# An antibody Fv against the loops of a BspA leucine-rich repeat protein

A lone tryptophan sits among tyrosines, arginines and aspartates on the loops of our target, a BspA family leucine-rich repeat surface protein from Olsenella sp. AM30-3LB. The binder is an antibody Fv that lies across these loops.

The target sequence, possibly one domain of the protein: HFDTSQVTDMRWMFRGCESLTSLDVSSFDTSEVTDMDYMFYDCRSLTLLDVSHFDTSKVTSMRNMFYDCSSLNKITFGDKFVIN

The starting Fv: VH: EVQLQESGPSLVKPSQTLSLTCSVTGDVPKGDKWSWIRKFPGNKLEYMGYISHNGDTYYHPSLKSRISITRDTSKNQHYLQLSSVTTEDTATYYCANRPLSYWGEGTLVTVSA VL: DIVLTQSPATLSVTPGDSVSLSCRASQSDDIVLHWYQQKSHESPRLLIKYAEELMSGIPSRFSGSGSGTDFTLSINSVETEDFGMYFCQQYDQDPLTFGGGTKLEIK

In silico complex, binder last:
């Protein structure tokens, strides 16, 4: 297990994961992340996404974070998920 | 592999409706959207719109009053209808997936009296 | 709408020359940009996605670079089969838009 607690940039992380139907990000520590642009861009087969543990308090940009996620039925957000 | 093929009349009179069919063969990711694009004389490409796997549509704002994209999932076909055409609608029409990685061969449609 | 401006409009070269084609976006933020080749009587063919990712089956003499608003398609040692039109295309927001194209032609 690598510590993600110091990661500041998660842009593009799952860009174009076209065939994924599910994705488990429960282990991610986003508390220091400042950029989530395009993080799930074009994850077109993804049906559910749980980001309830994401802390976006330091995130300054989320442009197109979920663009073309055409199969998403549900996104679960948590109390620390702040959108400007 | 995915193959797309456009079909329909190559000549349409002004004020009529342009109607094209795209036939799709092969396997594609379930979440793909199916697009229509046209190329005018002079090499200008215009993205016209899409229909998604669940039936939702998007249309280019300049075409919204005249365009309809529909589908028949049992035949793996999707359809373009463009009403009230003028000579300015003369173009080569393509169907494609979205993200535009698979394109049909294109079909030239001429709008002329 | 995002406007893509390609330059030059026409590039006349001899096989063996190396060339660069430019695409500039009207938006000030980074955009998602793809490059297409269209030869005479053919459909557009996706060459490069995400500015730099060469598609399977495309020769390694093609490459892409750039970020933000300025993007470049490079062809090292142009071959005769490379002549045709090249379009950039943004996949960042609807409507999807294309550049006006660069025609690569034999000198």
């Amino acid at each position: 297990h690598f510590d993600t607690s110091q990661v500041t940039d998660m842009r593009w992380m799952f860009r174009g994961c076209e065939s994924l139907t599910s994705l488990d990000v429960s282990s991610f520590d986003t508390s220091e992340v400042t950029d989530m642009d395009y993080m799930f861009y074009d994850c077109r087969s993804l049906t559910l996404l749980d980001v309830s543990h994401f802390d976006t308090s330091k995130v300054t940009s989320m442009r197109n974070m979920f663009y073309d996620c055409s199969s998403l039925n549900k996104i679960t957000f948590g109390d620390k998920f702040v959108i400007n | 592999e995915v193959q797309l093929q456009e079909s329909g009349p190559s000549l349409v009179k002004p004020s009529q409706t342009l109607s094209l069919t795209c036939s799709v063969t092969g396997d594609v990711p379930k979440g793909d959207k199916w697009s229509w694009i046209r190329k005018f004389p002079g090499n200008k490409l215009e993205y016209m719109g899409y229909i998604s796997h669940n039936g939702d549509t998007y249309y280019h704002p300049s075409l919204k009053s005249r365009i309809s994209i529909t589908r028949d999932t049992s035949k793996n076909q999707h359809y373009l209808q463009l009403s009230s055409v003028t000579t300015e609608d003369t173009a080569t029409y393509y169907c494609a997936n979205r993200p535009l990685s698979y394109w049909g061969e294109g079909t030239l449609v001429t709008v002329s009296a | 709408d995002i406007v893509l401006t390609q330059s030059p409009a026409t590039l006349s070269v001899t096989p063996g020359d190396s060339v660069s084609l430019s695409c500039r976006a009207s938006q000030s933020d980074d955009i998602v940009l793809h490059w297409y080749q269209q030869k005479s009587h053919e459909s557009p063919r996706l060459l490069i996605k995400y500015a730099e990712e060469l598609m399977s089956g495309i020769p390694s003499r093609f490459s892409g670079s750039g970020s933000g608003t300025d993007f470049t398609l490079s062809i090292n040692s142009v071959e005769t089969e490379d002549f045709g039109m090249y379009f950039c295309q943004q996949y960042d927001q609807d409507p999807l838009t294309f550049g006006g194209g660069t025609k690569l032609e034999i000198k």

Every structure and binding outcome described here is computed, and none is measured. Binder residues carry HC or LC for the heavy or light chain, and unprefixed residues belong to the target. Numbering runs sequentially along each chain and follows no antibody scheme. Each mutant is compared with its parent, the best design up to that point.

In the starting model, the light chain covers W12, Y38 and Y41, while LC D30 pairs with R11 and LC D92 with R63. From the heavy chain, HC D32 pairs with R44, and HC K33 and HC R98 both reach D68.

## CDR-L1 and the CDR3 loops

The first mutant combines HC H53A with LC D29E, and predicted affinity stays about level. LC D29 rests against R63, and the longer glutamate adds a salt bridge to it. The alanine gives up the histidine's glancing contact with S70 and S71, while HC K33 settles against S70. These effects may cancel, or each may be small. The parent is kept.

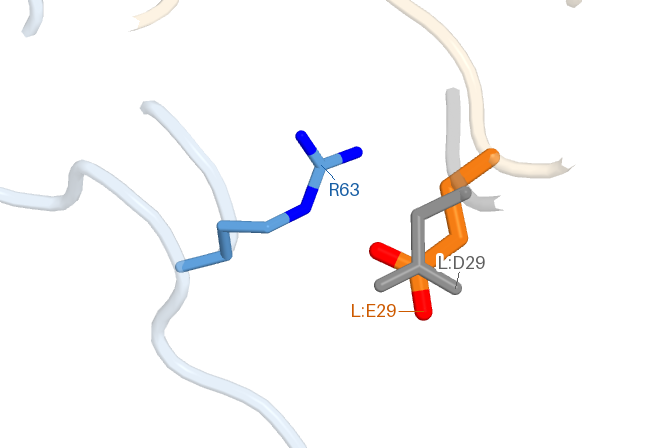
LC D29E beside target R63, with the old side chain in gray, the new one in orange and the target in blue. In every panel, a dashed line is a polar contact in that particular model; the discussion ignores those that don't recur across predictions.

HC R98V with LC Y91V is predicted to destabilize the complex. In the parent, HC R98 forms a salt bridge with D68, a hydrogen bond to Y67 and a backbone hydrogen bond with R44. LC Y91 lies against Y67 and D68, hydrogen-bonds to the latter and makes a backbone hydrogen bond with Y41. The mutant cannot be placed reliably, but short, apolar valines presumably cannot replace the polar side-chain contacts. Neither change is retained.

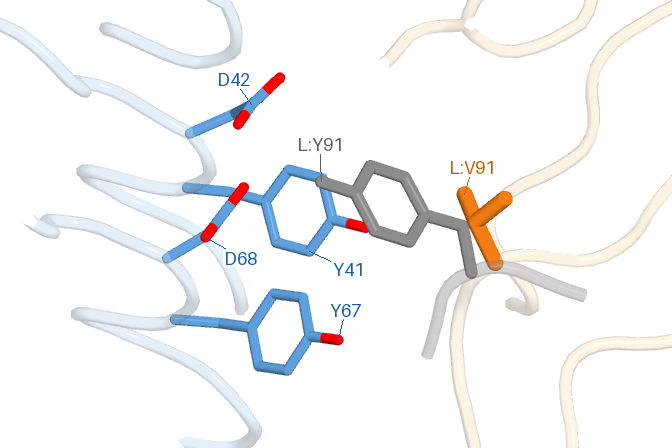
LC Y91V with target Y41, D42, Y67 and D68.

With HC P99R and LC Y91E, predicted affinity falls sharply, and the parent stands. The proline normally leans on R44, and the tyrosine on Y67 and D68. No dependable pose emerges, so repulsion is only an inference: in the parent's geometry, the new arginine would face R44 and the glutamate would face D68.

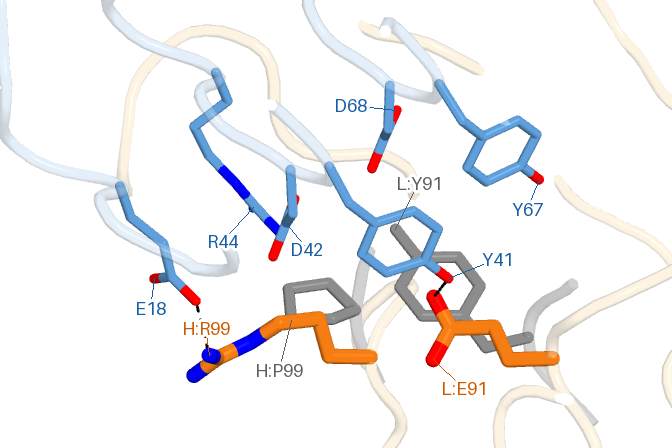
LC Y91E and HC P99R, with target residues including D42, R44 and D68.

LC D94T, on its own, is computed to be unfavorable and is dropped. The aspartate only grazes Y67, yet the threonine mutant has no well-defined binding mode. So slight a contact does not explain the loss.

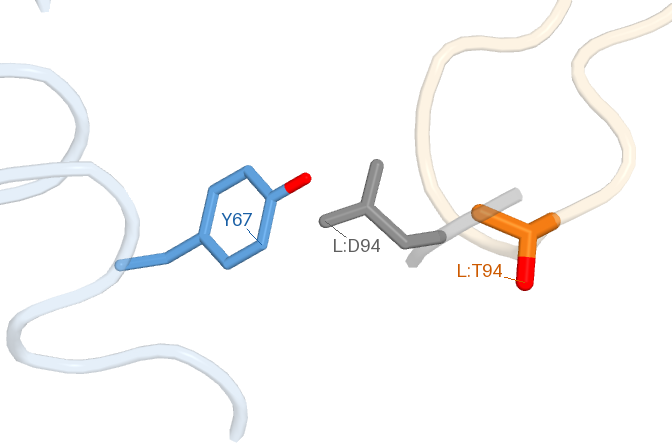
LC D94T next to target Y67.

LC Q27D leaves expected affinity essentially unchanged. Neither glutamine nor aspartate makes a lasting contact with the target, so the added charge apparently finds no partner. Elsewhere HC H53 comes to rest on S70. The starting design remains the parent.

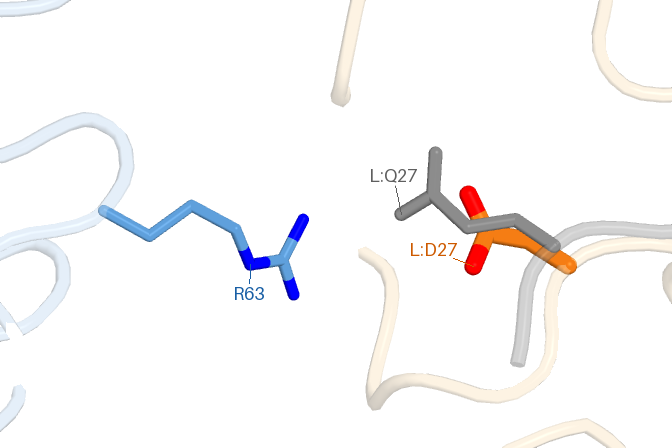
LC Q27D shown with target R63.

## Around D42 and D68

LC Y91R is predicted to stabilize the complex. The arginine keeps the backbone hydrogen bond with Y41 and lies against that residue, where tyrosine lay against Y67 and D68. In place of the hydroxyl's hydrogen bond to D68, it forms salt bridges with both D42 and D68. A long side chain ending in a broad positive group suits neighboring carboxylates, which probably outweighs the loss of the backbone hydrogen bond between HC R98 and R44. This mutant becomes the parent.

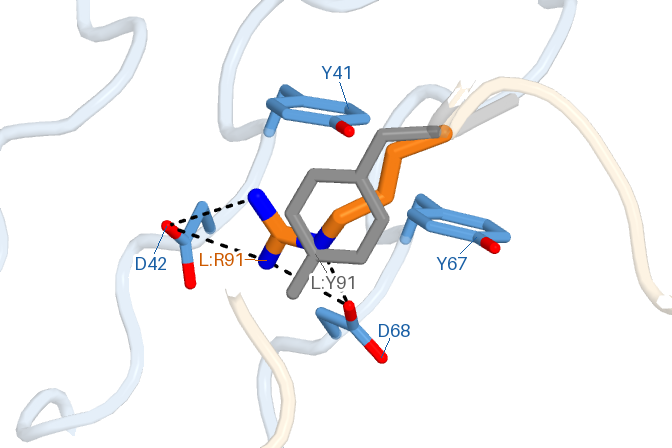
LC Y91R among target Y41, D42, Y67 and D68.

Pairing LC V32I with LC R91Y is expected to reduce affinity. The returning tyrosine hydrogen-bonds to D68 but cannot form the salt bridges. Isoleucine, although larger than valine, touches Y38 and Y41 while losing W12. Since the reversion alone could account for the result, the isoleucine's own effect is uncertain. Both changes are discarded.

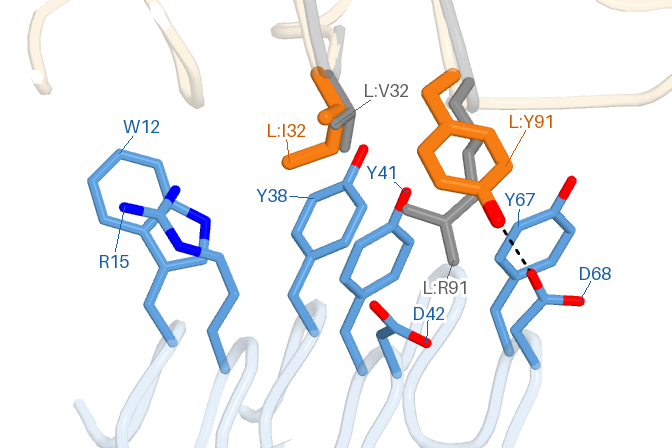
LC R91Y and LC V32I, with target residues including W12, Y38, Y41, D42 and D68.

The next mutant carries HC K30Q, HC K33R and LC E52D, and predicted affinity rises. HC R33 preserves the lysine's salt bridge with D68 and also lies against S70. HC K30 only brushes R44, S45 and S71, whereas glutamine makes a backbone hydrogen bond with S45 and removes a positive charge near R44. LC D52 just reaches R15, where the glutamate had no steady partner, and LC Y50 gains contact with W12. Any of these could contribute, and all three changes pass into the new parent.

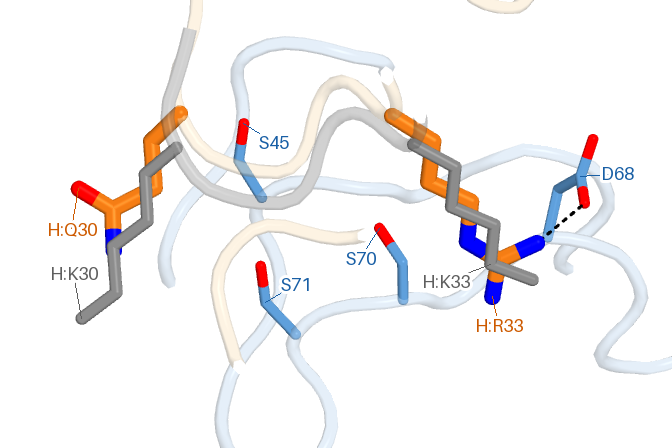
HC K33R and HC K30Q with target S45, D68, S70 and S71.

Together, HC Q30K, LC D52E and LC R91Y are computed to be unfavorable. The backbone hydrogen bond with S45 disappears, as does the faint contact of LC D52 with R15, and tyrosine again trades the D42 and D68 salt bridges for packing and a hydrogen bond. HC R33 is still present, so by itself it does not sustain the parent's predicted affinity. The reversions are not kept.

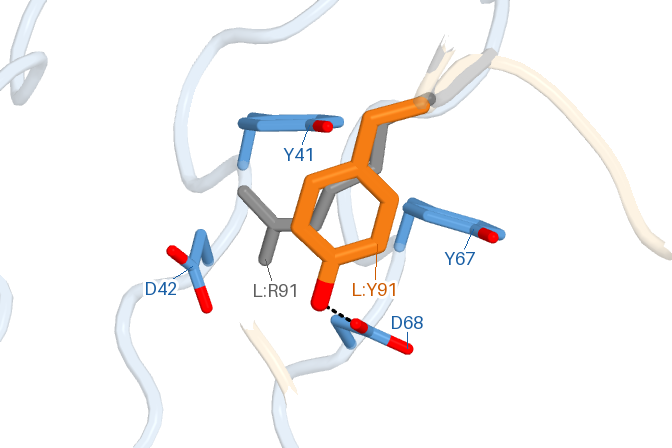
LC R91Y facing target Y41, D42, Y67 and D68.

LC R91D with LC D94L is predicted to destabilize the complex severely. LC D91 still hydrogen-bonds to Y41 and Y67, but it loses the salt bridges and puts a negative charge close to D68. The leucine skims Y67 much as the aspartate does, while HC H53 leaves S71 and LC Y50 leaves W12. Charge reversal is the likeliest cause, in line with the earlier glutamate mutant, although the threonine result suggests that losing LC D94 may also cost something. The parent is unchanged.

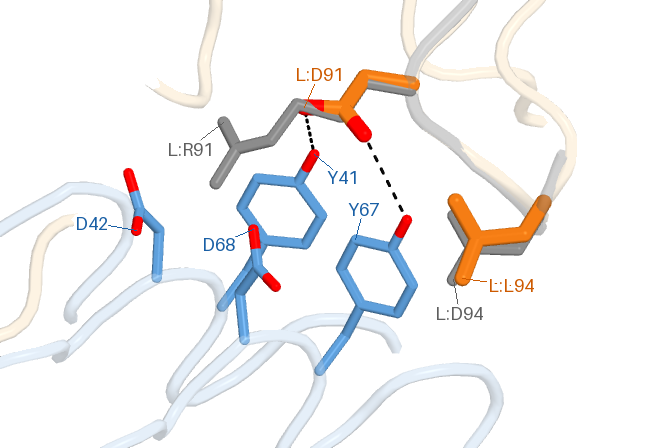
LC R91D and LC D94L near target Y41, D42, Y67 and D68.

## The CDR1 loops at R11, W12 and R44

Predicted affinity falls when HC D32E is combined with LC D30S. The glutamate maintains the salt bridge with R44. Serine keeps a backbone hydrogen bond with R63 but forfeits the aspartate's salt bridge with R11, a plausible source of the loss. However, LC R91 also ends up near the like-charged R44, and HC H53 parts from S71, so the blame cannot be assigned to one change. Neither goes forward.

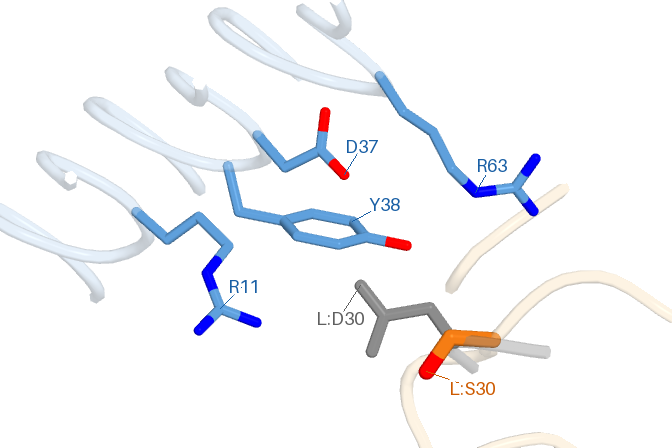
LC D30S with target R11, D37, Y38 and R63.

LC D29L with LC I31V is expected to enhance affinity. In this parent LC D29 has no persistent contact, and leucine only approaches Y38. LC I31 lightly touches Y38 and R63, whereas valine sits against W12. Between them, LC D30 gains a hydrogen bond to W12 and contact with Y38, giving up its backbone hydrogen bond with R63. LC V32 loses Y41, and HC R33 adds packing against D68. The loop seems to fit better around the tryptophan, though the two changes cannot be separated. Both join the parent.

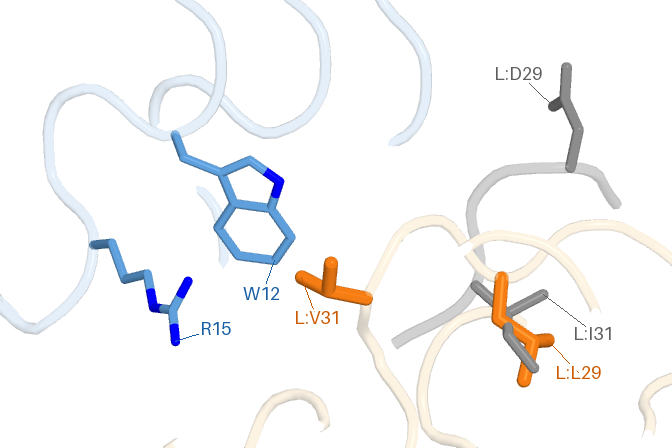
LC I31V and LC D29L with target W12 and R15, the old binder superimposed on the new pose.

## The heavy chain along R44, S45 and S70

A mutant bearing HC G31R, HC R33M and HC R98Y is computed to be strongly unfavorable and is set aside. In the parent, the glycine makes a backbone hydrogen bond with S70, and both arginines form salt bridges with D68. The mutant's position on the target is too uncertain to read contacts from. Methionine and tyrosine lack the charge that complements D68, and an arginine in place of glycine may crowd the loop or repel R44.

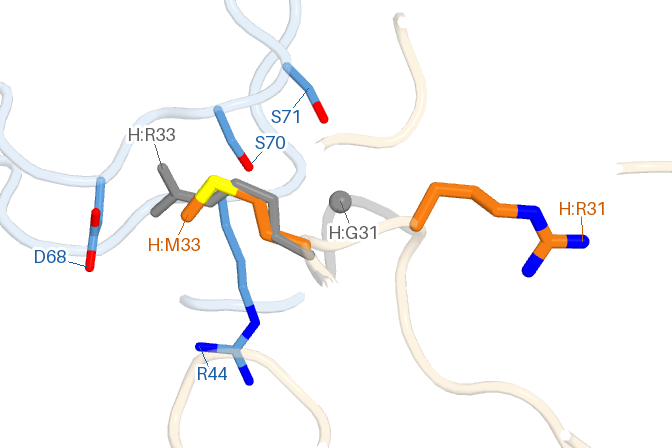
HC R33M and HC G31R with target R44, D68, S70 and S71, the mutant superimposed on the parent's pose.

HC G31N alone is computed to be roughly neutral. Asparagine hydrogen-bonds to S45 in place of glycine's backbone bond with S70, and HC Q30 loses its own bond with S45. This looks like an even exchange and suggests that the position can accept a modest polar side chain. The parent keeps its glycine.

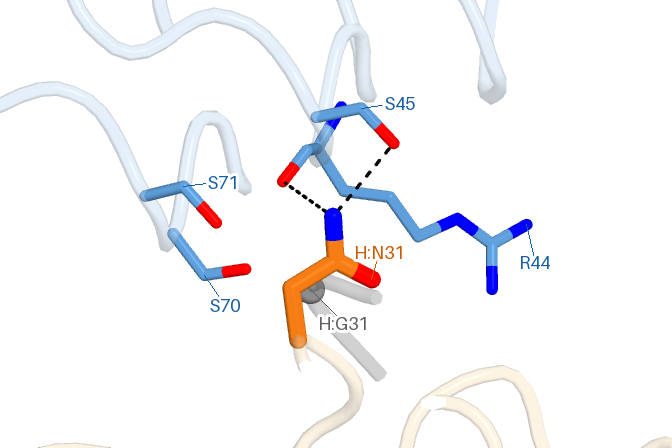
HC G31N beside target R44, S45, S70 and S71.

With HC G31P, HC D32Y and HC P99I, predicted affinity falls steeply. Tyrosine loses the aspartate's salt bridge with R44 and finds no stable contact, while isoleucine scarcely reaches D42 and R44, where HC P99 rests against the arginine. The new HC P31 touches R44 and S45 but lacks the backbone bond with S70. HC Q30 and HC H53 also lose their hold on S45 and S71, respectively, although LC S28 gains a backbone hydrogen bond with R63. Poorer complementarity around R44 probably contributes, and none of these changes is kept.

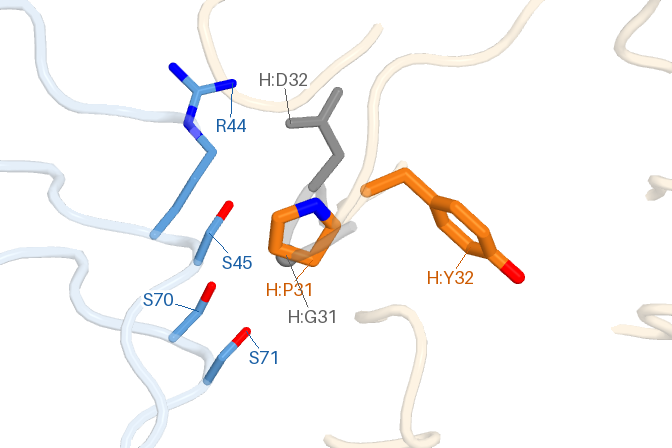
HC G31P and HC D32Y with target R44, S45, S70 and S71.

## The whole interface

The best design carries HC K30Q and HC K33R together with LC D29L, LC I31V, LC E52D and LC Y91R. Its predicted affinity is far above that of the starting Fv, and its interface is modelled with confidence.

Its sequence: VH: EVQLQESGPSLVKPSQTLSLTCSVTGDVPQGDRWSWIRKFPGNKLEYMGYISHNGDTYYHPSLKSRISITRDTSKNQHYLQLSSVTTEDTATYYCANRPLSYWGEGTLVTVSA VL: DIVLTQSPATLSVTPGDSVSLSCRASQSLDVVLHWYQQKSHESPRLLIKYADELMSGIPSRFSGSGSGTDFTLSINSVETEDFGMYFCQQRDQDPLTFGGGTKLEIK

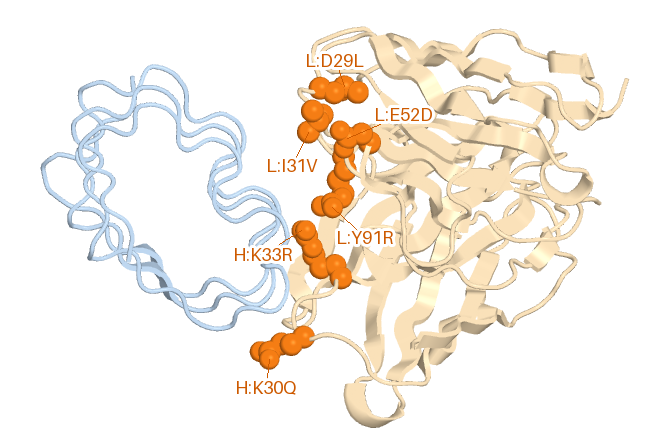
The final complex, with the target in pale blue, the binder in pale orange and side chains that differ from the start as orange spheres.

The predictions favor positive charge facing the target's aspartates. The clearest case is LC R91, which spans D42 and D68 and is the only change computed to be favorable in isolation. HC R33 and HC R98 converge on D68 as well. The target's arginines take acidic partners: LC D30 for R11, LC E53 for R15, HC D32 for R44 and LC D92 for R63.

Over W12, Y38 and Y41, the favored design places the compact apolar LC V31 and LC V32 and the aromatic LC Y50. HC P99 rests on R44, LC D94 hydrogen-bonds to Y67, and HC Q30 and HC G31 make backbone hydrogen bonds with S45 and S70.

The predictions argue against threonine in place of LC D94. They also disfavor mutants that put an acid at LC position 91, strip the arginines from around D68, or remove the acidic partners of R11 and R44, though those lessons rest largely on combined changes.